Antibody Fv variants against mouse RNA-binding protein 12B-A

Target, RNA-binding protein 12B-A (Rbm12b1) from Mus musculus: FYVHLKNLSLNTNKRDLRNLFRDTDLTNDQIKFVYKDERRTRYAFVMFKNQKDYNTALGLHKTVLQYRPVLIDPVSR

Starting Fv, with heavy (HC) and light (LC) chains each numbered sequentially: VH: QVQLVQSGAEVKKPGASVKVSCKGSGYTFMDYYMHWVRQAPGQRLEWIGDINPSSGSTRYNQKFKGRVTLTVDISASTAYMELSSLRSEDTAVYYCARWDVFYDAFDIWGQGTLVTVSS VL: DVVMTQSPLSLPVTPGEPASISCRSSQSLVMSDDNTFLNWYLQKPGQSPQLLIYGVSNRFSGVPDRFSGSGSGTDFTLKISRVEAEDVGVYYCMQLTRQPYTFGQGTKVEIK

This is the structural model for those sequences.
Amino acid sequence: FYVHLKNLSLNTNKRDLRNLFRDTDLTNDQIKFVYKDERRTRYAFVMFKNQKDYNTALGLHKTVLQYRPVLIDPVSR
Amino acid sequence: QVQLVQSGAEVKKPGASVKVSCKGSGYTFMDYYMHWVRQAPGQRLEWIGDINPSSGSTRYNQKFKGRVTLTVDISASTAYMELSSLRSEDTAVYYCARWDVFYDAFDIWGQGTLVTVSS
Amino acid sequence: DVVMTQSPLSLPVTPGEPASISCRSSQSLVMSDDNTFLNWYLQKPGQSPQLLIYGVSNRFSGVPDRFSGSGSGTDFTLKISRVEAEDVGVYYCMQLTRQPYTFGQGTKVEIK
């Protein structure tokens, strides 16, 4: 169960994301920030181990984190 | 209102250095990469490099590596470009430009700083 | 370095008529993830450049829908469906697939 986080502050770290998703069982190894040309982007992928946590995460779509509404989309393969 | 305001025009002799400032306002300075681009008279735009204001990490166009230094003063919300060992071909308008990684594009540009290198 | 070549370099237009600007790259701009990083900027007389199009075809906020971008691989086009007086200036394409990031020569659009 993967979500695509968009519009992140470049200063958001894994601890900030664990706090955003504090109602889920999330560890740092489930979080991958996206890079382009050795530069961090505003994107990340987060894997959730179950449907309940995945649905909880999708429900936080547009929550403001560090002055930015975080966009949270399902990953389609 | 989001703005980038650059320092004024400079006249330099060959072999000197120049330091151009770029002050950002109306946005979170550390949340955007700052790029530098120049345009010599009648020539195309040329990418110089960028800096991550939160870490100080830089990338340079290899053409300028060794002569250009990009820095930031976070407390002043100001980026700096220093170009050393100036030559007449360095005569150009120098722009700072805010890069938004969401678009992979320059969304806000400074007004430009003319640097003239003459003997 | 990736060389960006624009044509025409000068484009006189009559207001209300369409305009088309070509941009060609010396190498494919397609990344391994199928993204293509090609932008268009407009520099109006006496002004700094401004973003028009990002990612080949996406209009930036506030850009009129008479502007459209298209293309793939090495061939890209900016179209203005009906040129207005405010559209005069120099148009640049820019690639950001490979460092150093490079611009085209510019296409000067002016009213006849």

All structures and binding outcomes here are computed predictions, and none has been checked by experiment.

Step 1. What does HC p.Asp31Val, in CDR-H1, do to the starting Fv?

Prediction: Computed binding goes down, and the start remains the parent sequence. The aspartate hydrogen-bonds to target Ser9 and the Leu10 backbone and forms salt bridges with Arg42 and Arg68. A valine side chain can do neither, which probably explains why the variant has no reliable pose.

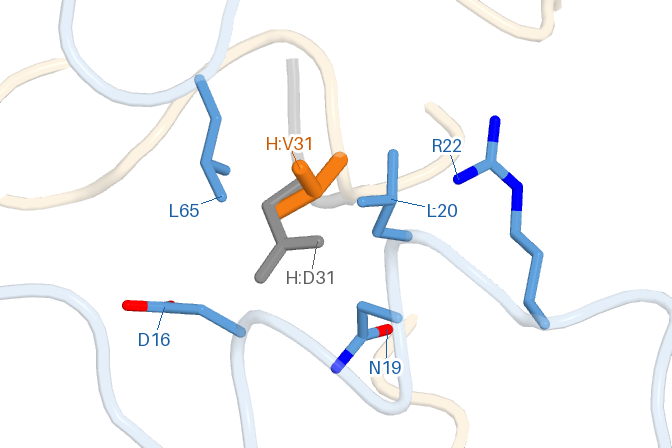
HC p.Asp31Val with the old binder laid onto the new pose, showing the old side chain in gray, the new in orange, and target Asp16, Asn19, Leu20, Arg22 and Leu65 in blue. Here and below, any dashes link polar atoms that lie close in one sampled model; the text counts only contacts that most of the models share.

Step 2. How does HC p.Arg59Trp, in CDR-H2, fare?

Prediction: Predicted affinity is lower, so the mutation is dropped. The arginine hydrogen-bonds to the backbone of target Asp37 and lies against target Arg39 despite their like charges. The tryptophan variant cannot be placed with confidence, perhaps because a rigid ring lacks arginine's flexible, polar reach.

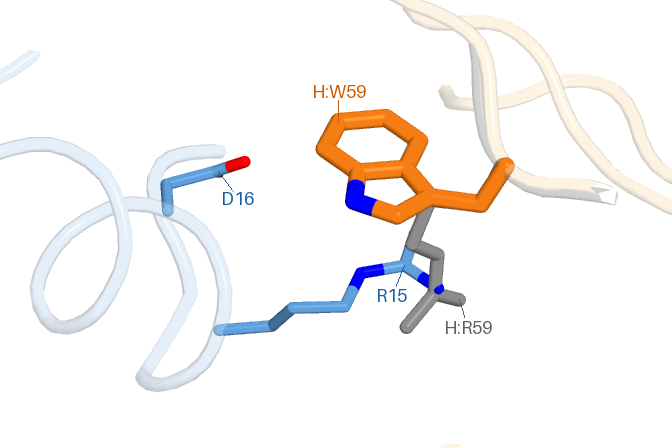
HC p.Arg59Trp with target Arg15 and Asp16, the old binder overlaid on the new pose.

Step 3. What follows from HC p.Asp100Glu, in CDR-H3?

Prediction: This is a predicted gain, and the variant becomes the parent sequence. Aspartate pairs with target Arg42, while glutamate, one methylene longer, also reaches Arg68, a likely source of the benefit. Meanwhile HC Phe102 comes to rest on target Asn7, and HC Asp104 loses its packing against target Lys36.

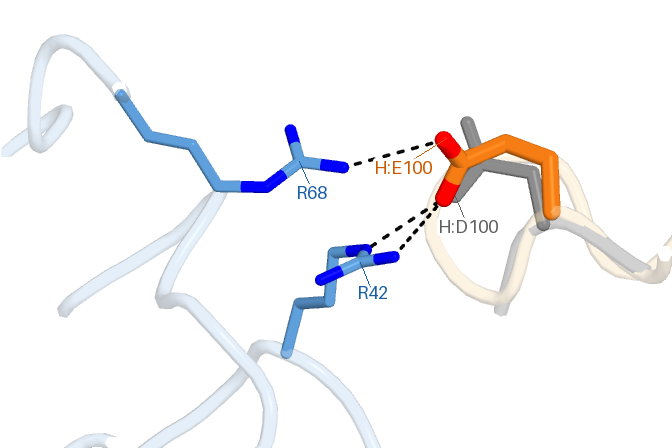
HC p.Asp100Glu beside target Arg42 and Arg68.

Step 4. What happens with HC p.Tyr32Gln + LC p.Phe37Gln, in CDR-H1 and CDR-L1?

Prediction: The pair is predicted to weaken binding and is set aside. HC position 32 trades a hydrogen bond with target Arg68 for one with Arg42. Target Lys36 gains a hydrogen bond to LC Gln37 and a salt bridge to HC Asp104, but loses its bond to the LC Leu96 backbone. HC Phe102 also leaves target Asn7. The new polar contacts apparently do not compensate, though neither mutation can be singled out.

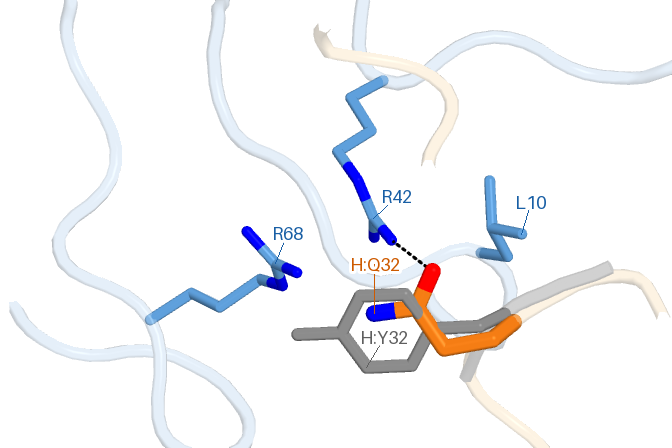
HC p.Tyr32Gln among target Leu10, Arg42 and Arg68.

Step 5. How does HC p.Tyr32Trp + HC p.Ile51Gln + LC p.Met31Ile, in CDR-H1, CDR-H2 and CDR-L1, compare with the parent sequence?

Prediction: Predicted affinity is about the same, and the parent sequence stands. Tryptophan gives up the hydrogen bond to target Arg68, either residue at HC 51 only grazes target Arg39, and neither at LC 31 makes a lasting contact. HC Glu100 loses its bridge to target Arg68, while new packing against target Lys36, Asp37 and Tyr43 may offset the losses.

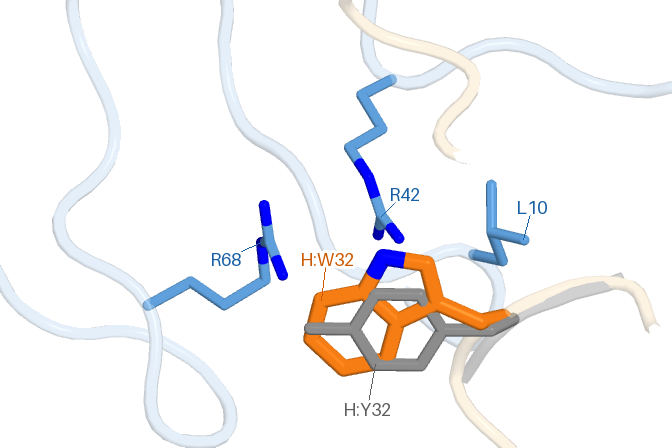
HC p.Tyr32Trp near target Leu10, Arg42 and Arg68.

Step 6. What is the effect of HC p.Tyr32Ala + HC p.Glu100Tyr + HC p.Val101Glu, in CDR-H1 and CDR-H3?

Prediction: A large predicted loss rules this set out. In the parent sequence, HC Tyr32 and Glu100 both engage target Arg68, and HC Val101 sits against target Leu10, Thr41 and Arg42. No dependable pose emerges, so disruption of this cluster is only a plausible explanation.

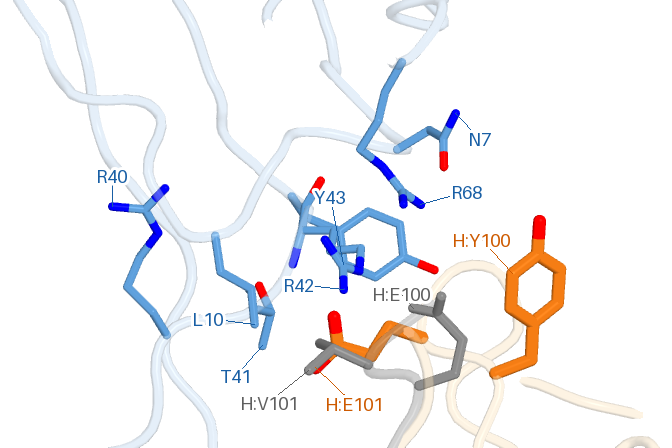
HC p.Glu100Tyr + HC p.Val101Glu with target residues including Leu10, Thr41, Arg42 and Arg68.

Step 7. What comes of HC p.Met30Phe + LC p.Met31Trp + LC p.Phe37Tyr, in CDR-H1 and CDR-L1?

Prediction: The variant is predicted to bind better and becomes the parent sequence. HC Phe30 packs against target Asn11, which methionine only brushes. LC Trp31 reaches target Lys36 from a previously idle position, and LC Tyr37 preserves the contact with that lysine. Broad rings probably cover these side chains well, but the credit belongs to the set.

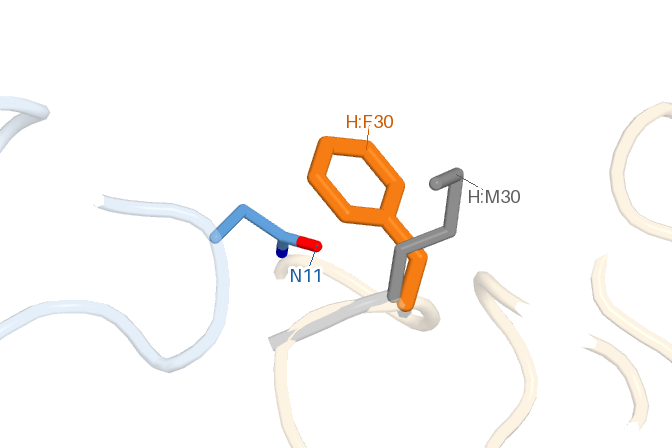
HC p.Met30Phe next to target Asn11.

Step 8. How does HC p.Phe30Met + HC p.Tyr32Ser, both in CDR-H1, turn out?

Prediction: Computed binding goes down, and neither mutation is kept. Methionine retains little contact with target Asn11, and the short serine lacks tyrosine's hydrogen bond to target Arg68. CDR-H3 also loses packing against target Asn7 and Leu10 while gaining it at Tyr43. Either missing ring could contribute.

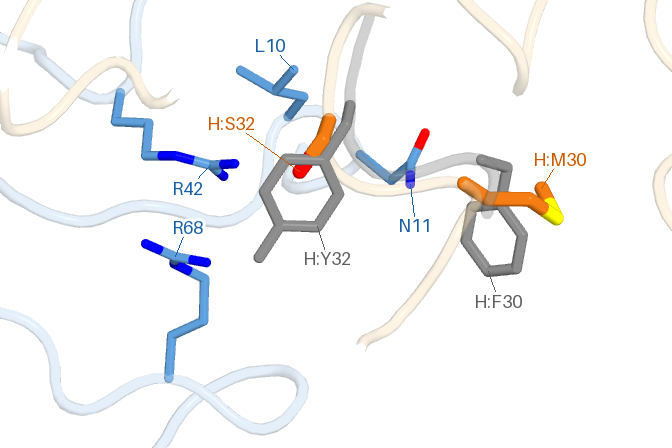
HC p.Phe30Met + HC p.Tyr32Ser with target Leu10, Asn11, Arg42 and Arg68.

Step 9. What does HC p.Arg59Lys + HC p.Val101Tyr, in CDR-H2 and CDR-H3, do?

Prediction: Predicted affinity is much lower, leaving the parent sequence in place. The pose is too uncertain to read new contacts. Tyrosine may crowd valine's place against target Leu10, Thr41 and Arg42, and lysine, though still positive, may not reproduce arginine's contacts with target Asp37 and Arg39.

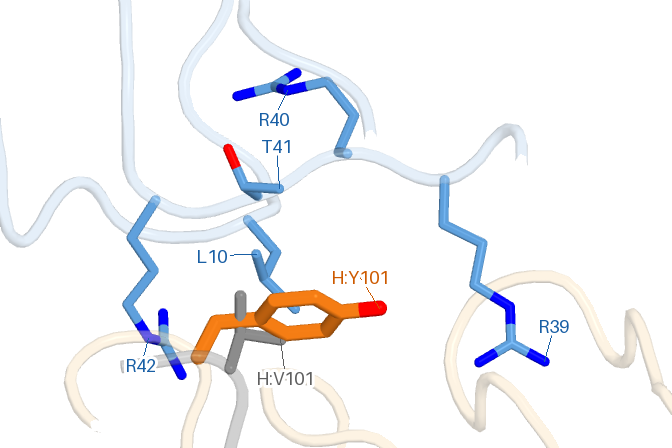
HC p.Val101Tyr beside target Leu10, Arg39, Arg40, Thr41 and Arg42.

Step 10. What results from HC p.Asp50Met + HC p.Ile51Trp, neighbours in CDR-H2?

Prediction: Computed binding goes down sharply, and the pair is discarded. Methionine touches target Arg39 but cannot keep aspartate's salt bridge, and tryptophan finds no stable partner. Hydrogen bonds from HC Tyr32, Ser54 and the Ser57 backbone also disappear. Lost charge pairing is a likely factor, despite new contacts at target Leu10 and Asn11.

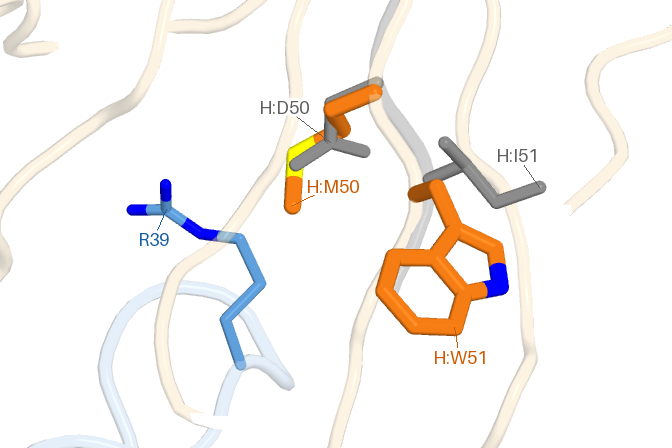
HC p.Asp50Met + HC p.Ile51Trp with target Arg39.

Step 11. How does HC p.Val101Ala + LC p.Leu96Gly, in CDR-H3 and CDR-L3, fare?

Prediction: The pair is predicted to strengthen binding greatly and joins the parent sequence. Alanine keeps only target Arg42 among valine's partners. Glycine retains the backbone hydrogen bond to target Lys36, and LC Thr97 adds another. HC Asp31 gains a hydrogen bond to target Asn11 but loses its bridge to Arg68, and LC Tyr101 loses its bond to target Asp37. Smaller side chains may let the loops settle more easily, though the contacts alone do not explain so large a change.

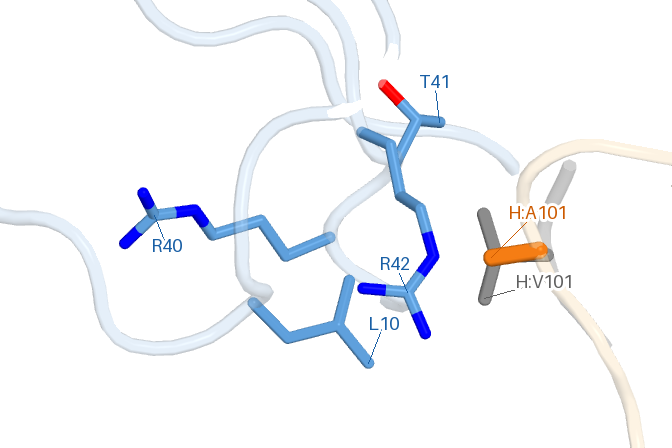
HC p.Val101Ala near target Leu10, Arg40, Thr41 and Arg42.

Step 12. What happens with HC p.Arg59Glu + HC p.Ala101Glu, in CDR-H2 and CDR-H3?

Prediction: This variant is predicted to bind far worse and is dropped. HC Glu59 pairs with target Arg39 but forfeits the salt bridge that arginine now makes with target Asp37. HC Glu101 lies against target Leu10 and Arg42 without forming a salt bridge, which may be costly for a charged group. HC Phe30, Tyr33 and Ser57 lose contacts too.

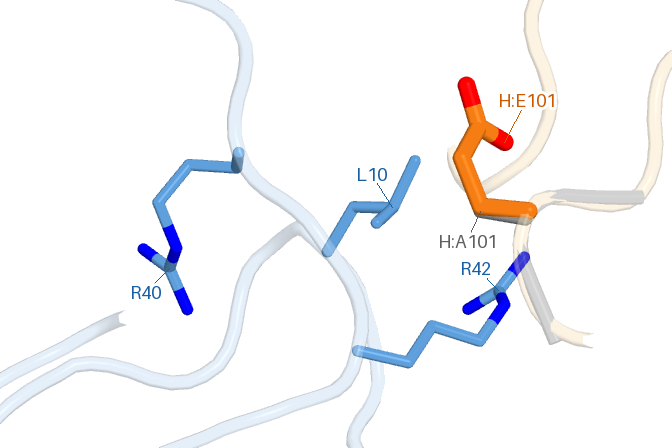
HC p.Ala101Glu with target Leu10, Arg40 and Arg42.

Step 13. What is the effect of HC p.Asp50Glu + HC p.Thr58Gln, both in CDR-H2?

Prediction: Computed binding hardly moves, so the parent sequence is retained. Glutamate preserves the salt bridge to target Arg39, suggesting that either acid serves, while glutamine loses threonine's marginal contact there. HC Tyr33 and Ser57 lose hydrogen bonds, possibly balanced by new contacts from HC Phe102, LC Trp31 and LC Tyr101.

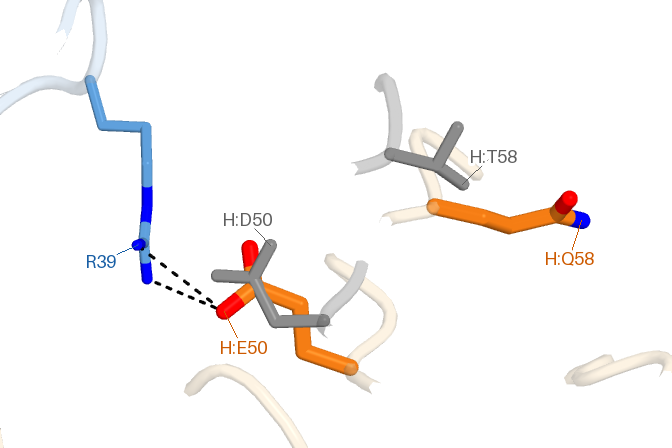
HC p.Asp50Glu + HC p.Thr58Gln beside target Arg39.

Step 14. What does LC p.Asp34Glu, in CDR-L1, do?

Prediction: Predicted affinity is essentially unchanged, and the mutation is not adopted. Neither acid contacts the target consistently, which fits the result, although HC Asp31 regains its salt bridge to target Arg68.

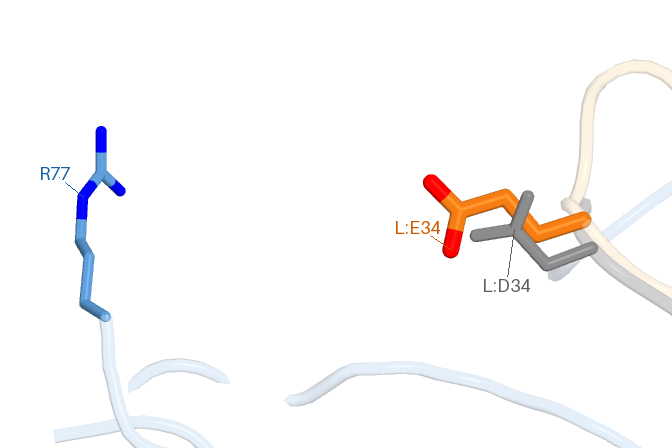
LC p.Asp34Glu with target Arg77.

The best design overall comes from step 11 and is predicted to bind far better than the start, with a confidently modelled interface. It carries HC p.Met30Phe + HC p.Asp100Glu + HC p.Val101Ala + LC p.Met31Trp + LC p.Phe37Tyr + LC p.Leu96Gly.

Its sequence: VH: QVQLVQSGAEVKKPGASVKVSCKGSGYTFFDYYMHWVRQAPGQRLEWIGDINPSSGSTRYNQKFKGRVTLTVDISASTAYMELSSLRSEDTAVYYCARWEAFYDAFDIWGQGTLVTVSS VL: DVVMTQSPLSLPVTPGEPASISCRSSQSLVWSDDNTYLNWYLQKPGQSPQLLIYGVSNRFSGVPDRFSGSGSGTDFTLKISRVEAEDVGVYYCMQGTRQPYTFGQGTKVEIK

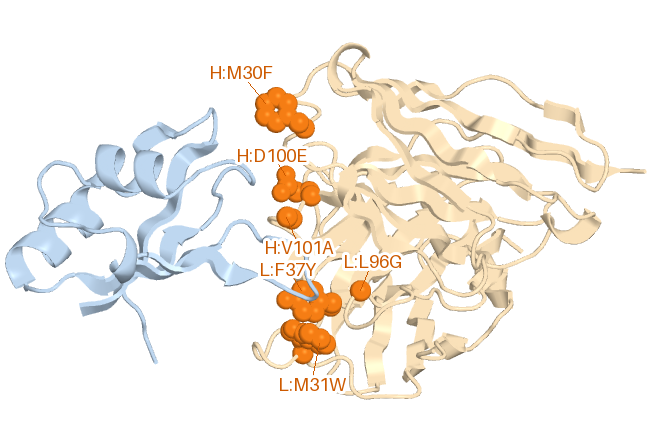
The whole final complex, with the target pale blue, the binder pale orange and side chains that differ from the start as orange spheres.

Against this largely basic site, the predictions favor well-placed acids: HC Asp31 at target Ser9 and Arg42, HC Glu100 spanning target Arg42 and Arg68, and either acid at HC 50 facing target Arg39. They also favor keeping HC Arg59, which pairs with target Asp37.

Aromatic side chains supply much of the modelled packing, with HC Phe30 on target Asn11, HC Tyr33 on target Leu10 and Arg39, HC Phe102 on target Asn7 and Leu71, and LC Trp31 and Tyr37 on target Lys36. Combined mutations further suggest a ring at HC 32 and small residues at HC 101 and LC 96. The predictions argue against hydrophobic replacements for the key acids, bulk or negative charge at HC 101, and adding acids merely because a target arginine is near.